Mutating an antibody Fv against the toxin RelE

The binder covers a stretch of strands, the neighbouring helices and their connecting loops on the bacterial addiction module toxin RelE. All structures and binding effects here come from computation, not experiment.

Target: MPKWEQAKVYNSFRLLAEFGTLLGMPHARHIQGKLWELRPGGVRLLYFTFENSQFVILHGFRKQTNQTPRLEIEIALRRVQELEET

Starting Fv: VH: QVQLVQSGAEVKKPGASVKVSCKASGYTFTNYIINWVRQATGQGLEWMGGMAVNSGGTGYAQKFQGRVTMTTNTAISTAYMELSSLRSEDTAVYYCVRSSNIVIYGHGPGLPDPWGQGTLVTVSS VL: QSVLTQPPSASGTPGQRVTISCSGSSSNFGRYYISWYQQLPGTAPKLLIYSNNKRSSGVPDRFSGSKSGTSASLAIGGLQSEDEADYYCAAPKIGRSIYIVFGGGTRLTVL

Predicted complex (target, then binder):
Amino acid sequence: MPKWEQAKVYNSFRLLAEFGTLLGMPHARHIQGKLWELRPGGVRLLYFTFENSQFVILHGFRKQTNQTPRLEIEIALRRVQELEET
Amino acid sequence: QVQLVQSGAEVKKPGASVKVSCKASGYTFTNYIINWVRQATGQGLEWMGGMAVNSGGTGYAQKFQGRVTMTTNTAISTAYMELSSLRSEDTAVYYCVRSSNIVIYGHGPGLPDPWGQGTLVTVSS
Amino acid sequence: QSVLTQPPSASGTPGQRVTISCSGSSSNFGRYYISWYQQLPGTAPKLLIYSNNKRSSGVPDRFSGSKSGTSASLAIGGLQSEDEADYYCAAPKIGRSIYIVFGGGTRLTVL
């Protein structure tokens, strides 16, 4: 990942940490339920919200369309299910 | 430099309460979680709970639910942990420790850093 | 809930290499990065290793970490007397909120 792209990802994490569940467009978009999407540059990061303003980054992919592909959402949901089985 | 400085040692009787403070400096206080971890003499580290500073939301370990309260005063970048109904087995060093409120699946930053210097709480009859 | 297991003690002589293990019982811990902390007598824990194998600032390169599956290791090469300390592994645990799980700790004695 190029350094300029790493910087955008780092800045998105900083904004998420600061604003939590108040973070919205253009930086974050709601997908479904507790699943959200961070939008640093051409990268998309699916994250799940937890109680107490905590977050898990579940899956990353490069933007190809304006819509989040169903396959990417399914990967993220499977990963959160794995984490919650304990 | 990032730093957490805690209040001084306390001696308490059984049944009393204690409130330990933790002052943060060198970083944006509201962007992180403050955790509390205790350590009885000769024992391991025990996570008590944590608080997301930006929202005031807390998560407490089940063992301490109902006896622990974690709060902050963001104007002075200070976190507090109050433990009530003290017993002799609560004698321990209590640490505050910063952590990220973001975890990355399969990747990501390490666990909590930095730690406060610790506060000895002695509960004796 | 899952527990991180460490041997309670380890020992070595100066110049030797020692390894401290940390194992989890849950596949969830296999998904997370492990951190290692050094606690010198009478002091707060200090971060040594984060993200399984990355050294914190100022940590000598004779300290190294590794992880395979649900097991992790801290290795200390060229053992020195000042390495005598308690060592803890730690990982996040996901529930309704995210909390921290520590291993039971390993007391390292330098003979």
């Amino acid at each position: 990942m190029p350094k300029w792209e790493q910087a955008k990802v780092y800045n998105s994490f900083r904004l998420l940490a600061e604003f939590g569940t108040l973070l919205g467009m253009p930086h974050a978009r709601h997908i479904q339920g507790k699943l959200w999407e961070l939008r640093p540059g051409g990268v998309r990061l699916l994250y799940f919200t937890f109680e107490n303003s905590q977050f898990v980054i579940l899956h990353g992919f490069r933007k190809q369309t304006n819509q989040t592909p169903r396959l990417e959402i399914e990967i993220a949901l499977r990963r959160v299910q794995e984490l919650e089985e304990t | 430099q990032v730093q957490l400085v805690q209040s001084g040692a306390e001696v308490k009787k059984p049944g009393a309460s204690v409130k330990v403070s933790c002052k943060a400096s060198g970083y944006t206080f509201t962007n992180y979680i403050i955790n509390w971890v205790r350590q009885a003499t000769g024992q391991g580290l025990e996570w008590m709970g944590g608080m997301a500073v930006n929202s005031g939301g807390t998560g407490y370990a089940q063992k301490f639910q109902g006896r622990v309260t974690m709060t902050t005063n963001t104007a002075i970048s200070t976190a507090y942990m109050e433990l009530s109904s003290l017993r002799s087995e609560d004698t321990a060093v209590y640490y505050c420790v910063r952590s990220s409120n973001i975890v990355i699946y399969g990747h990501g930053p390490g666990l909590p850093d930095p730690w406060g210097q610790g506060t000895l709480v002695t509960v004796s009859s | 809930q899952s527990v991180l297991t460490q041997p309670p003690s380890a020992s070595g002589t100066p110049g030797q290499r020692v390894t401290i293990s940390c194992s989890g019982s849950s596949s969830n811990f296999g998904r997370y990065y492990i951190s290692w902390y050094q606690q010198l007598p009478g002091t707060a824990p200090k971060l040594l290793i984060y993200s399984n194998n990355k050294r914190s600032s100022g940590v000598p390169d004779r300290f190294s970490g590794s992880k395979s599956g649900t097991s992790a290791s801290l290795a200390i090469g060229g053992l020195q007397s000042e390495d005598e300390a308690d060592y803890y592994c730690a990982a996040p645990k996901i529930g309704r909120s995210i909390y921290i799980v520590f291993g039971g700790g390993t007391r390292l004695t330098v003979l």

Numbering runs sequentially along each chain, without an antibody numbering scheme. Each variant is built on the running best, initially the starting Fv.

1. Heavy-chain I102, in CDR-H3, packs against target F13, L16, A17 and I57. If I to K at position 102 were the only difference from the running best, would binding remain the same? Prediction: No, it would decrease sharply. No reliable pose emerges, probably because this hydrophobic patch cannot accommodate a charge.

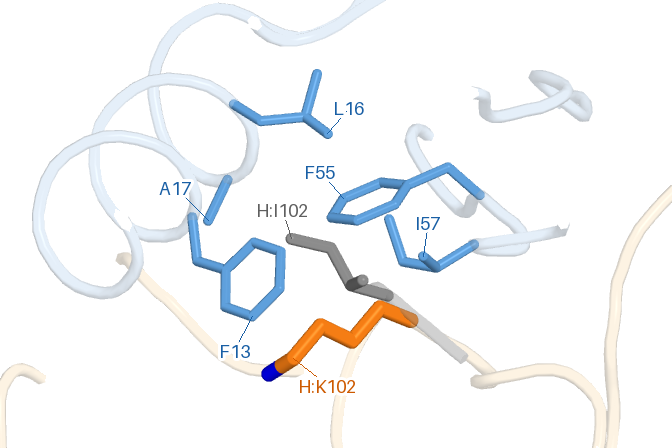
Heavy-chain I to K at position 102 near target F13, L16, A17 and I57, with the old side chain gray, the new one orange and target residues blue. Throughout, dashed lines are the polar contacts of just the one model drawn; the description keeps to bonds found in a majority of the models.

2. Heavy-chain S55, in CDR-H2, only grazes target N52 and S53. How does S to Y at position 55 look for binding? Prediction: Unremarkable, with binding about unchanged. Tyrosine packs and hydrogen-bonds along target E18 to G20, but heavy-chain N54 loses hydrogen bonds, perhaps cancelling the gain.

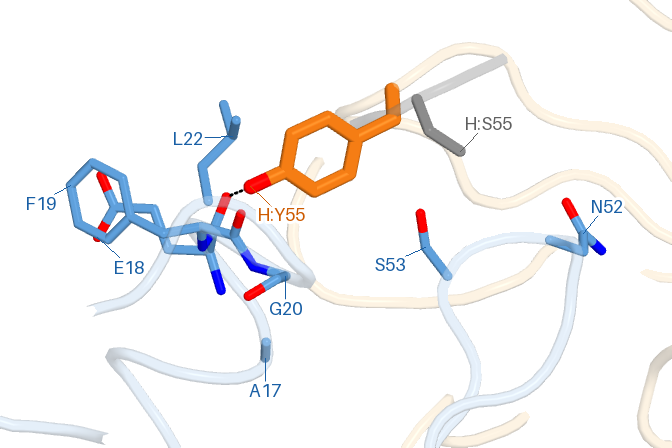
Heavy-chain S to Y at position 55 near target E18, F19, G20 and S53.

3. This variant combines heavy-chain N to D at position 101 and V to I at position 103 with light-chain S to Y at position 97. N101 packs against target A17 and Q54 and hydrogen-bonds to the S53 and F55 backbones; V103 pairs backbones with target F55 and I57; S97 brushes the target around E51. Is it a poorer binder than the running best? Prediction: Yes, a poorer binder. Aspartate keeps only the F55 bond, isoleucine preserves the pairing, and tyrosine meets target N52. The new charge may be responsible, but no mutation is isolated.

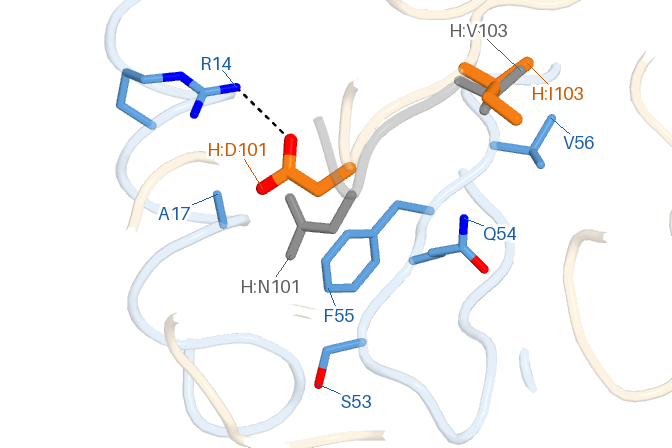
Heavy-chain N to D at position 101 and V to I at position 103 near target A17 and S53 to V56.

4. Heavy-chain N101 lies against target A17 and S53 to F55. Is it true that N to F at position 101 would leave binding unaffected? Prediction: No, binding would drop. Phenylalanine retains the A17 and F55 contacts but loses S53 and Q54, and neighbouring contacts slip, suggesting that the ring is too bulky.

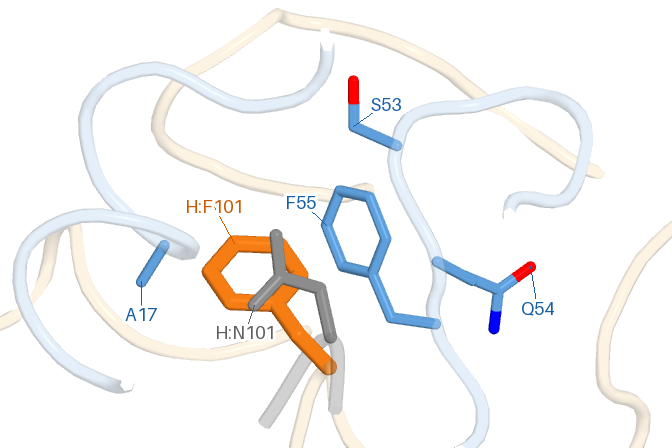
Heavy-chain N to F at position 101 near target A17, S53, Q54 and F55.

5. In CDR-L3, light-chain K93 skims target T86, and S97 skims the region around E51. With K to Y at position 93 and S to L at position 97, would binding remain the same? Prediction: Yes, about the same. Neither new side chain makes a firm contact, which may explain the indifference.

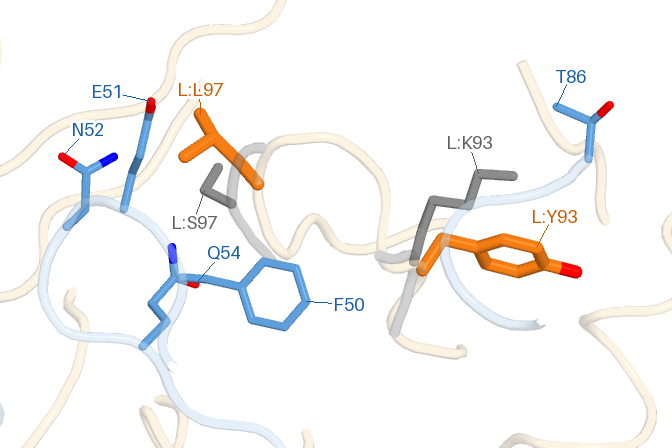
Light-chain K to Y at position 93 and S to L at position 97 near target E51, N52, Q54 and T86.

6. Heavy-chain V103 holds target F55 and I57 through its backbone. How does V to Q at position 103 look for binding? Prediction: Neutral, with little change. Glutamine adds a hydrogen bond to target Q54 and packing against V56, while some contacts elsewhere disappear. The preserved backbone pairing probably matters most.

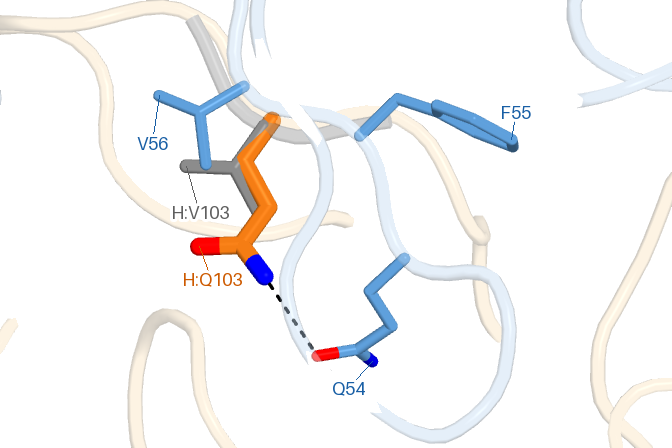
Heavy-chain V to Q at position 103 near target Q54, F55 and V56.

7. Heavy-chain I104 rests on target F13 and I57. Is the variant with I to V at position 104 a poorer binder? Prediction: No, a roughly equivalent one. Valine reaches both residues, so the extra carbon seems dispensable.

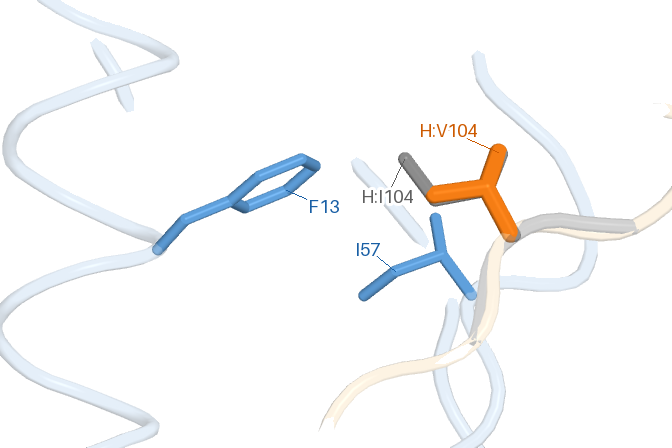
Heavy-chain I to V at position 104 near target F13 and I57.

8. Heavy-chain Y105 pairs backbones with target I57, packs against L58, R79 and L83, and hydrogen-bonds to E82; light-chain S97 makes only glancing contact. Is it true that Y to S at position 105, with S to G at position 97, would leave binding unaffected? Prediction: No, binding would drop. Serine keeps I57 and L58 but cannot reach the helix, while glycine stays peripheral. Losing the ring is the likelier cause, though it is not tested alone.

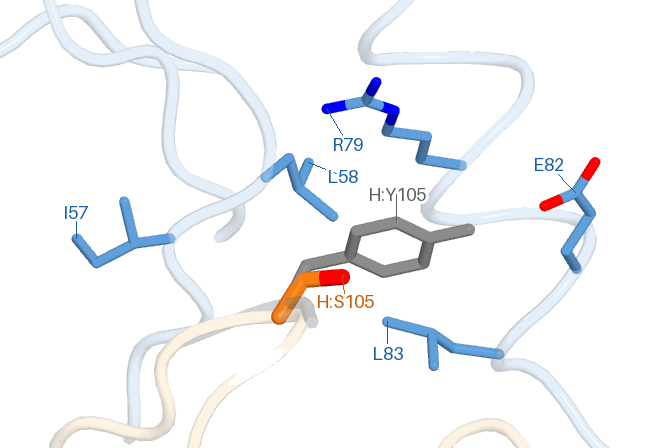
Heavy-chain Y to S at position 105 near target I57, L58, R79, E82 and L83.

9. Light-chain S97 sits loosely beside target F50, E51, N52 and Q54. If S to R at position 97 were the only difference, would binding remain the same? Prediction: No, it would increase, making this the running best. Arginine has no stable target contact here, so the contacts do not explain the gain. Attraction to acidic target E51 is one possibility.

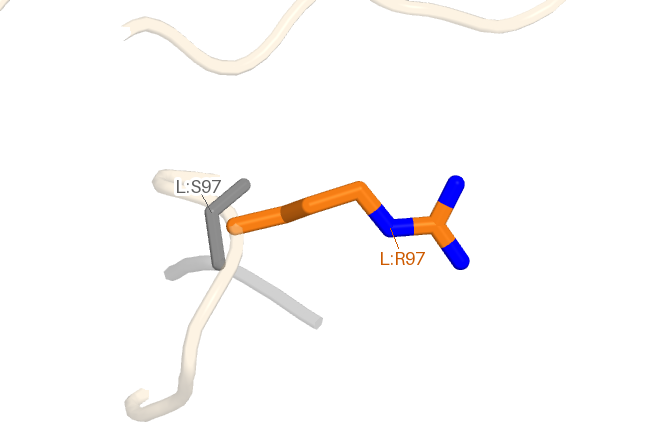
Light-chain S to R at position 97, with the old binder overlaid on the new pose and no target residue close enough to draw.

10. Heavy-chain A52, in CDR-H2, now touches target S53. How does A to S at position 52 look for binding? Prediction: Unremarkable, with binding much as before. The similarly small serine makes the same contact.

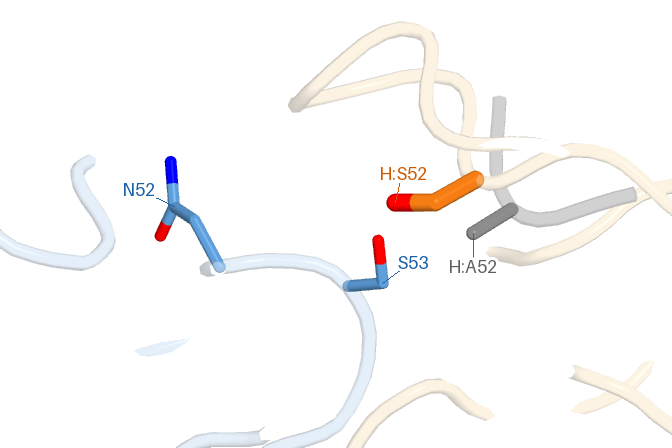
Heavy-chain A to S at position 52 near target N52 and S53.

11. Heavy-chain N31, in CDR-H1, lies against target A17 and E18, while heavy-chain V103 pairs with the strand. Is the variant with N to T at position 31 and V to I at position 103 a poorer binder? Prediction: No, an equivalent binder. Both replacements reproduce the old contacts.

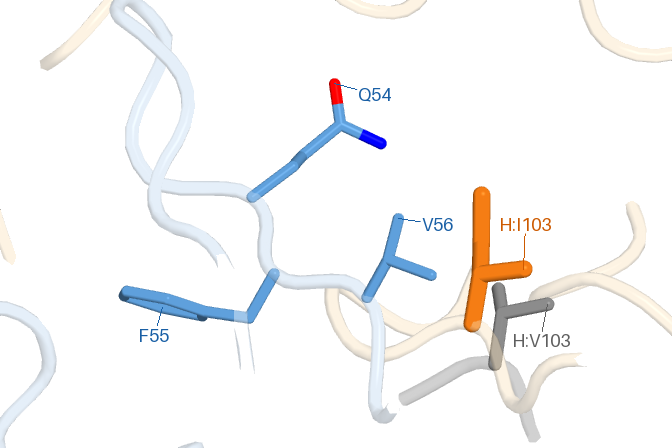
Heavy-chain V to I at position 103 near target Q54, F55 and V56.

12. Light-chain I94 packs against target L83. Is it true that I to L at position 94 would leave binding unaffected? Prediction: Yes, essentially unaffected. Leucine also meets L83, suggesting that either hydrophobic shape serves.

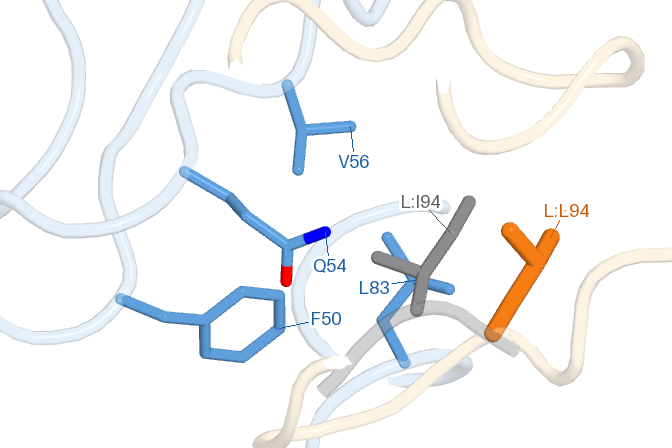
Light-chain I to L at position 94 near target F50, Q54, V56 and L83.

13. Three heavy-chain mutations come together: A to S at position 52, N to P at position 101 and V to I at position 103. A52 touches target S53, while N101 and V103 make backbone bonds to the strand. Would binding remain the same? Prediction: No, it would increase, and all three join the running best. Serine hydrogen-bonds to the target N52 backbone, proline packs against A17, isoleucine reaches V56, and the strand pairing survives. Proline may stiffen the loop in its bound shape, but the credit cannot be divided.

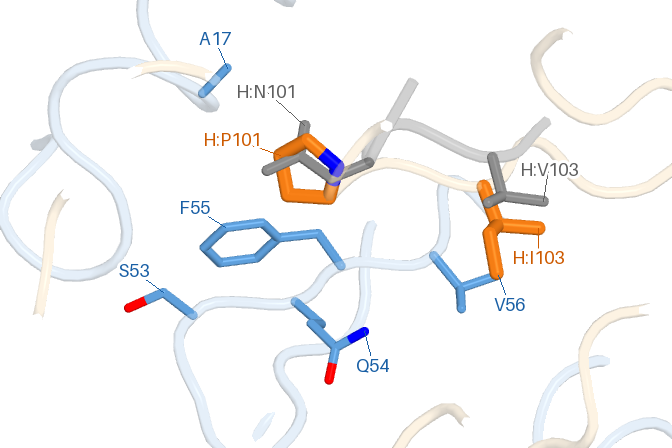
Heavy-chain N to P at position 101 and V to I at position 103 near target A17 and S53 to V56.

14. Heavy-chain P112, in CDR-H3, has no lasting target contact. How does P to L at position 112 look for binding? Prediction: Neutral, with binding about unchanged. Leucine likewise stays off the interface.

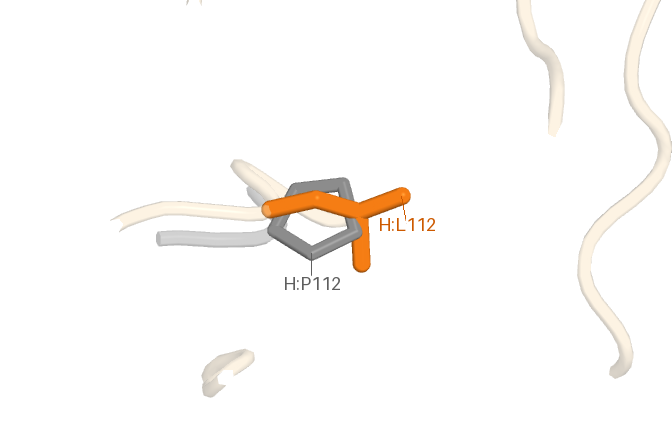
Heavy-chain P to L at position 112, with no target residue close enough to draw.

15. Heavy-chain P101 contacts target A17 and F55, and light-chain G95 grazes target F50 and E84. Is the variant with P to E at position 101 and G to A at position 95 a poorer binder? Prediction: Yes, a much poorer one. Glutamate loses the A17 packing, CDR-H2 loses hydrogen bonds to target N52 and S53, and alanine only brushes target T86. As in variant 3, an acid at 101 is suspect, although other mutations accompany it both times.

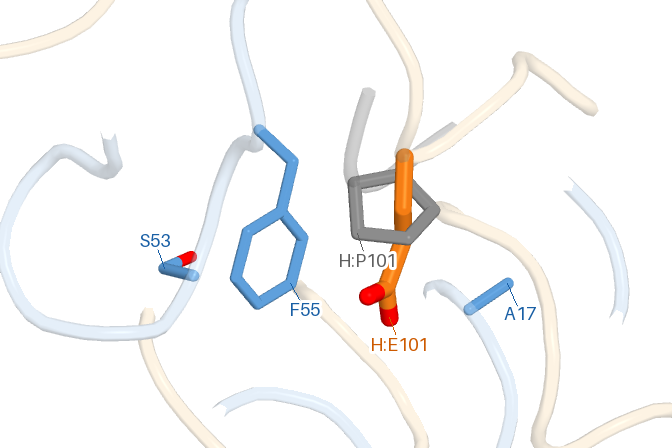
Heavy-chain P to E at position 101 near target A17, S53 and F55.

16. Heavy-chain P109 makes no steady target contact, and light-chain G95 lies loosely by target F50 and E84. Is it true that P to H at position 109, with G to S at position 95, would leave binding unaffected? Prediction: No, binding would rise, and both enter the running best. Histidine stays clear of the target, and serine just skims F50, E84 and E85. These contacts leave the gain unexplained; loop shape may contribute.

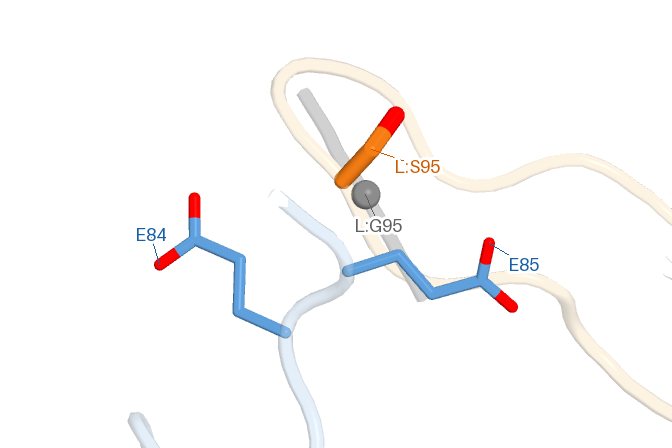
Light-chain G to S at position 95 near target E84 and E85.

17. This variant combines heavy-chain S to Y at position 52 and Y to W at position 105 with light-chain R to N at position 97. S52 hydrogen-bonds to target N52, Y105 spans target L58 and the helix around E82, and R97 now forms a salt bridge with target E51. Would binding remain the same? Prediction: No, it would decrease sharply. The new tyrosine trades the N52 bond for packing against target S53, tryptophan keeps the packing but loses the E82 hydrogen bond, and asparagine forfeits the salt bridge. Any of these losses could contribute.

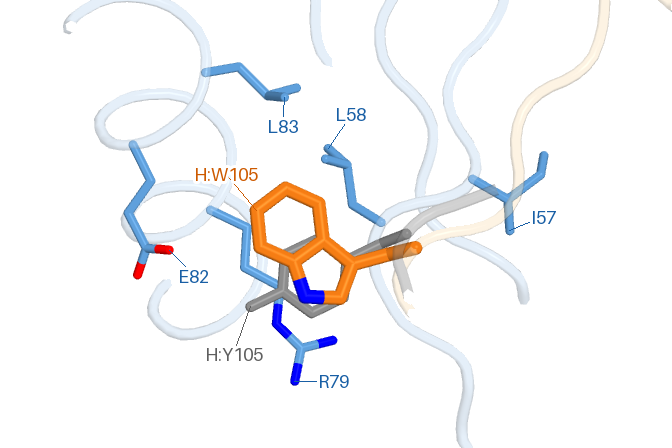
Heavy-chain Y to W at position 105 near target I57, L58, R79, E82 and L83.

Variant 16 is the overall best, with a confidently modelled interface and far better predicted binding than the start. It carries heavy-chain S52, P101, I103 and H109, and light-chain S95 and R97.

Final Fv: VH: QVQLVQSGAEVKKPGASVKVSCKASGYTFTNYIINWVRQATGQGLEWMGGMSVNSGGTGYAQKFQGRVTMTTNTAISTAYMELSSLRSEDTAVYYCVRSSPIIIYGHGHGLPDPWGQGTLVTVSS VL: QSVLTQPPSASGTPGQRVTISCSGSSSNFGRYYISWYQQLPGTAPKLLIYSNNKRSSGVPDRFSGSKSGTSASLAIGGLQSEDEADYYCAAPKISRRIYIVFGGGTRLTVL

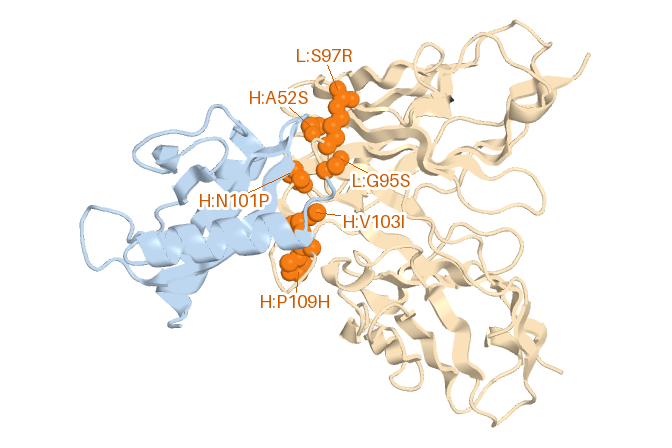
The final complex, with the target pale blue, the binder pale orange and side chains that differ from the start as orange spheres.

The predictions favor a CDR-H3 that pairs its backbone with target F55 and I57 and buries a hydrophobic residue, heavy-chain I102, against target F13, L16 and A17. Heavy-chain 103 tolerates valine, isoleucine or glutamine, and 104 accepts isoleucine or valine. Tyrosine appears to suit heavy-chain 105, where it both packs against the target helix and hydrogen-bonds to E82. Around this core, the models favor compact, uncharged residues at heavy-chain 52 and 101, isoleucine or leucine at light-chain 94, and arginine at light-chain 97 near target E51. They argue against lysine at heavy-chain 102 and phenylalanine at 101. Less certainly, because the mutations come in combinations, they also disfavor acids at heavy-chain 101, a large ring at 52 and a small side chain at 105.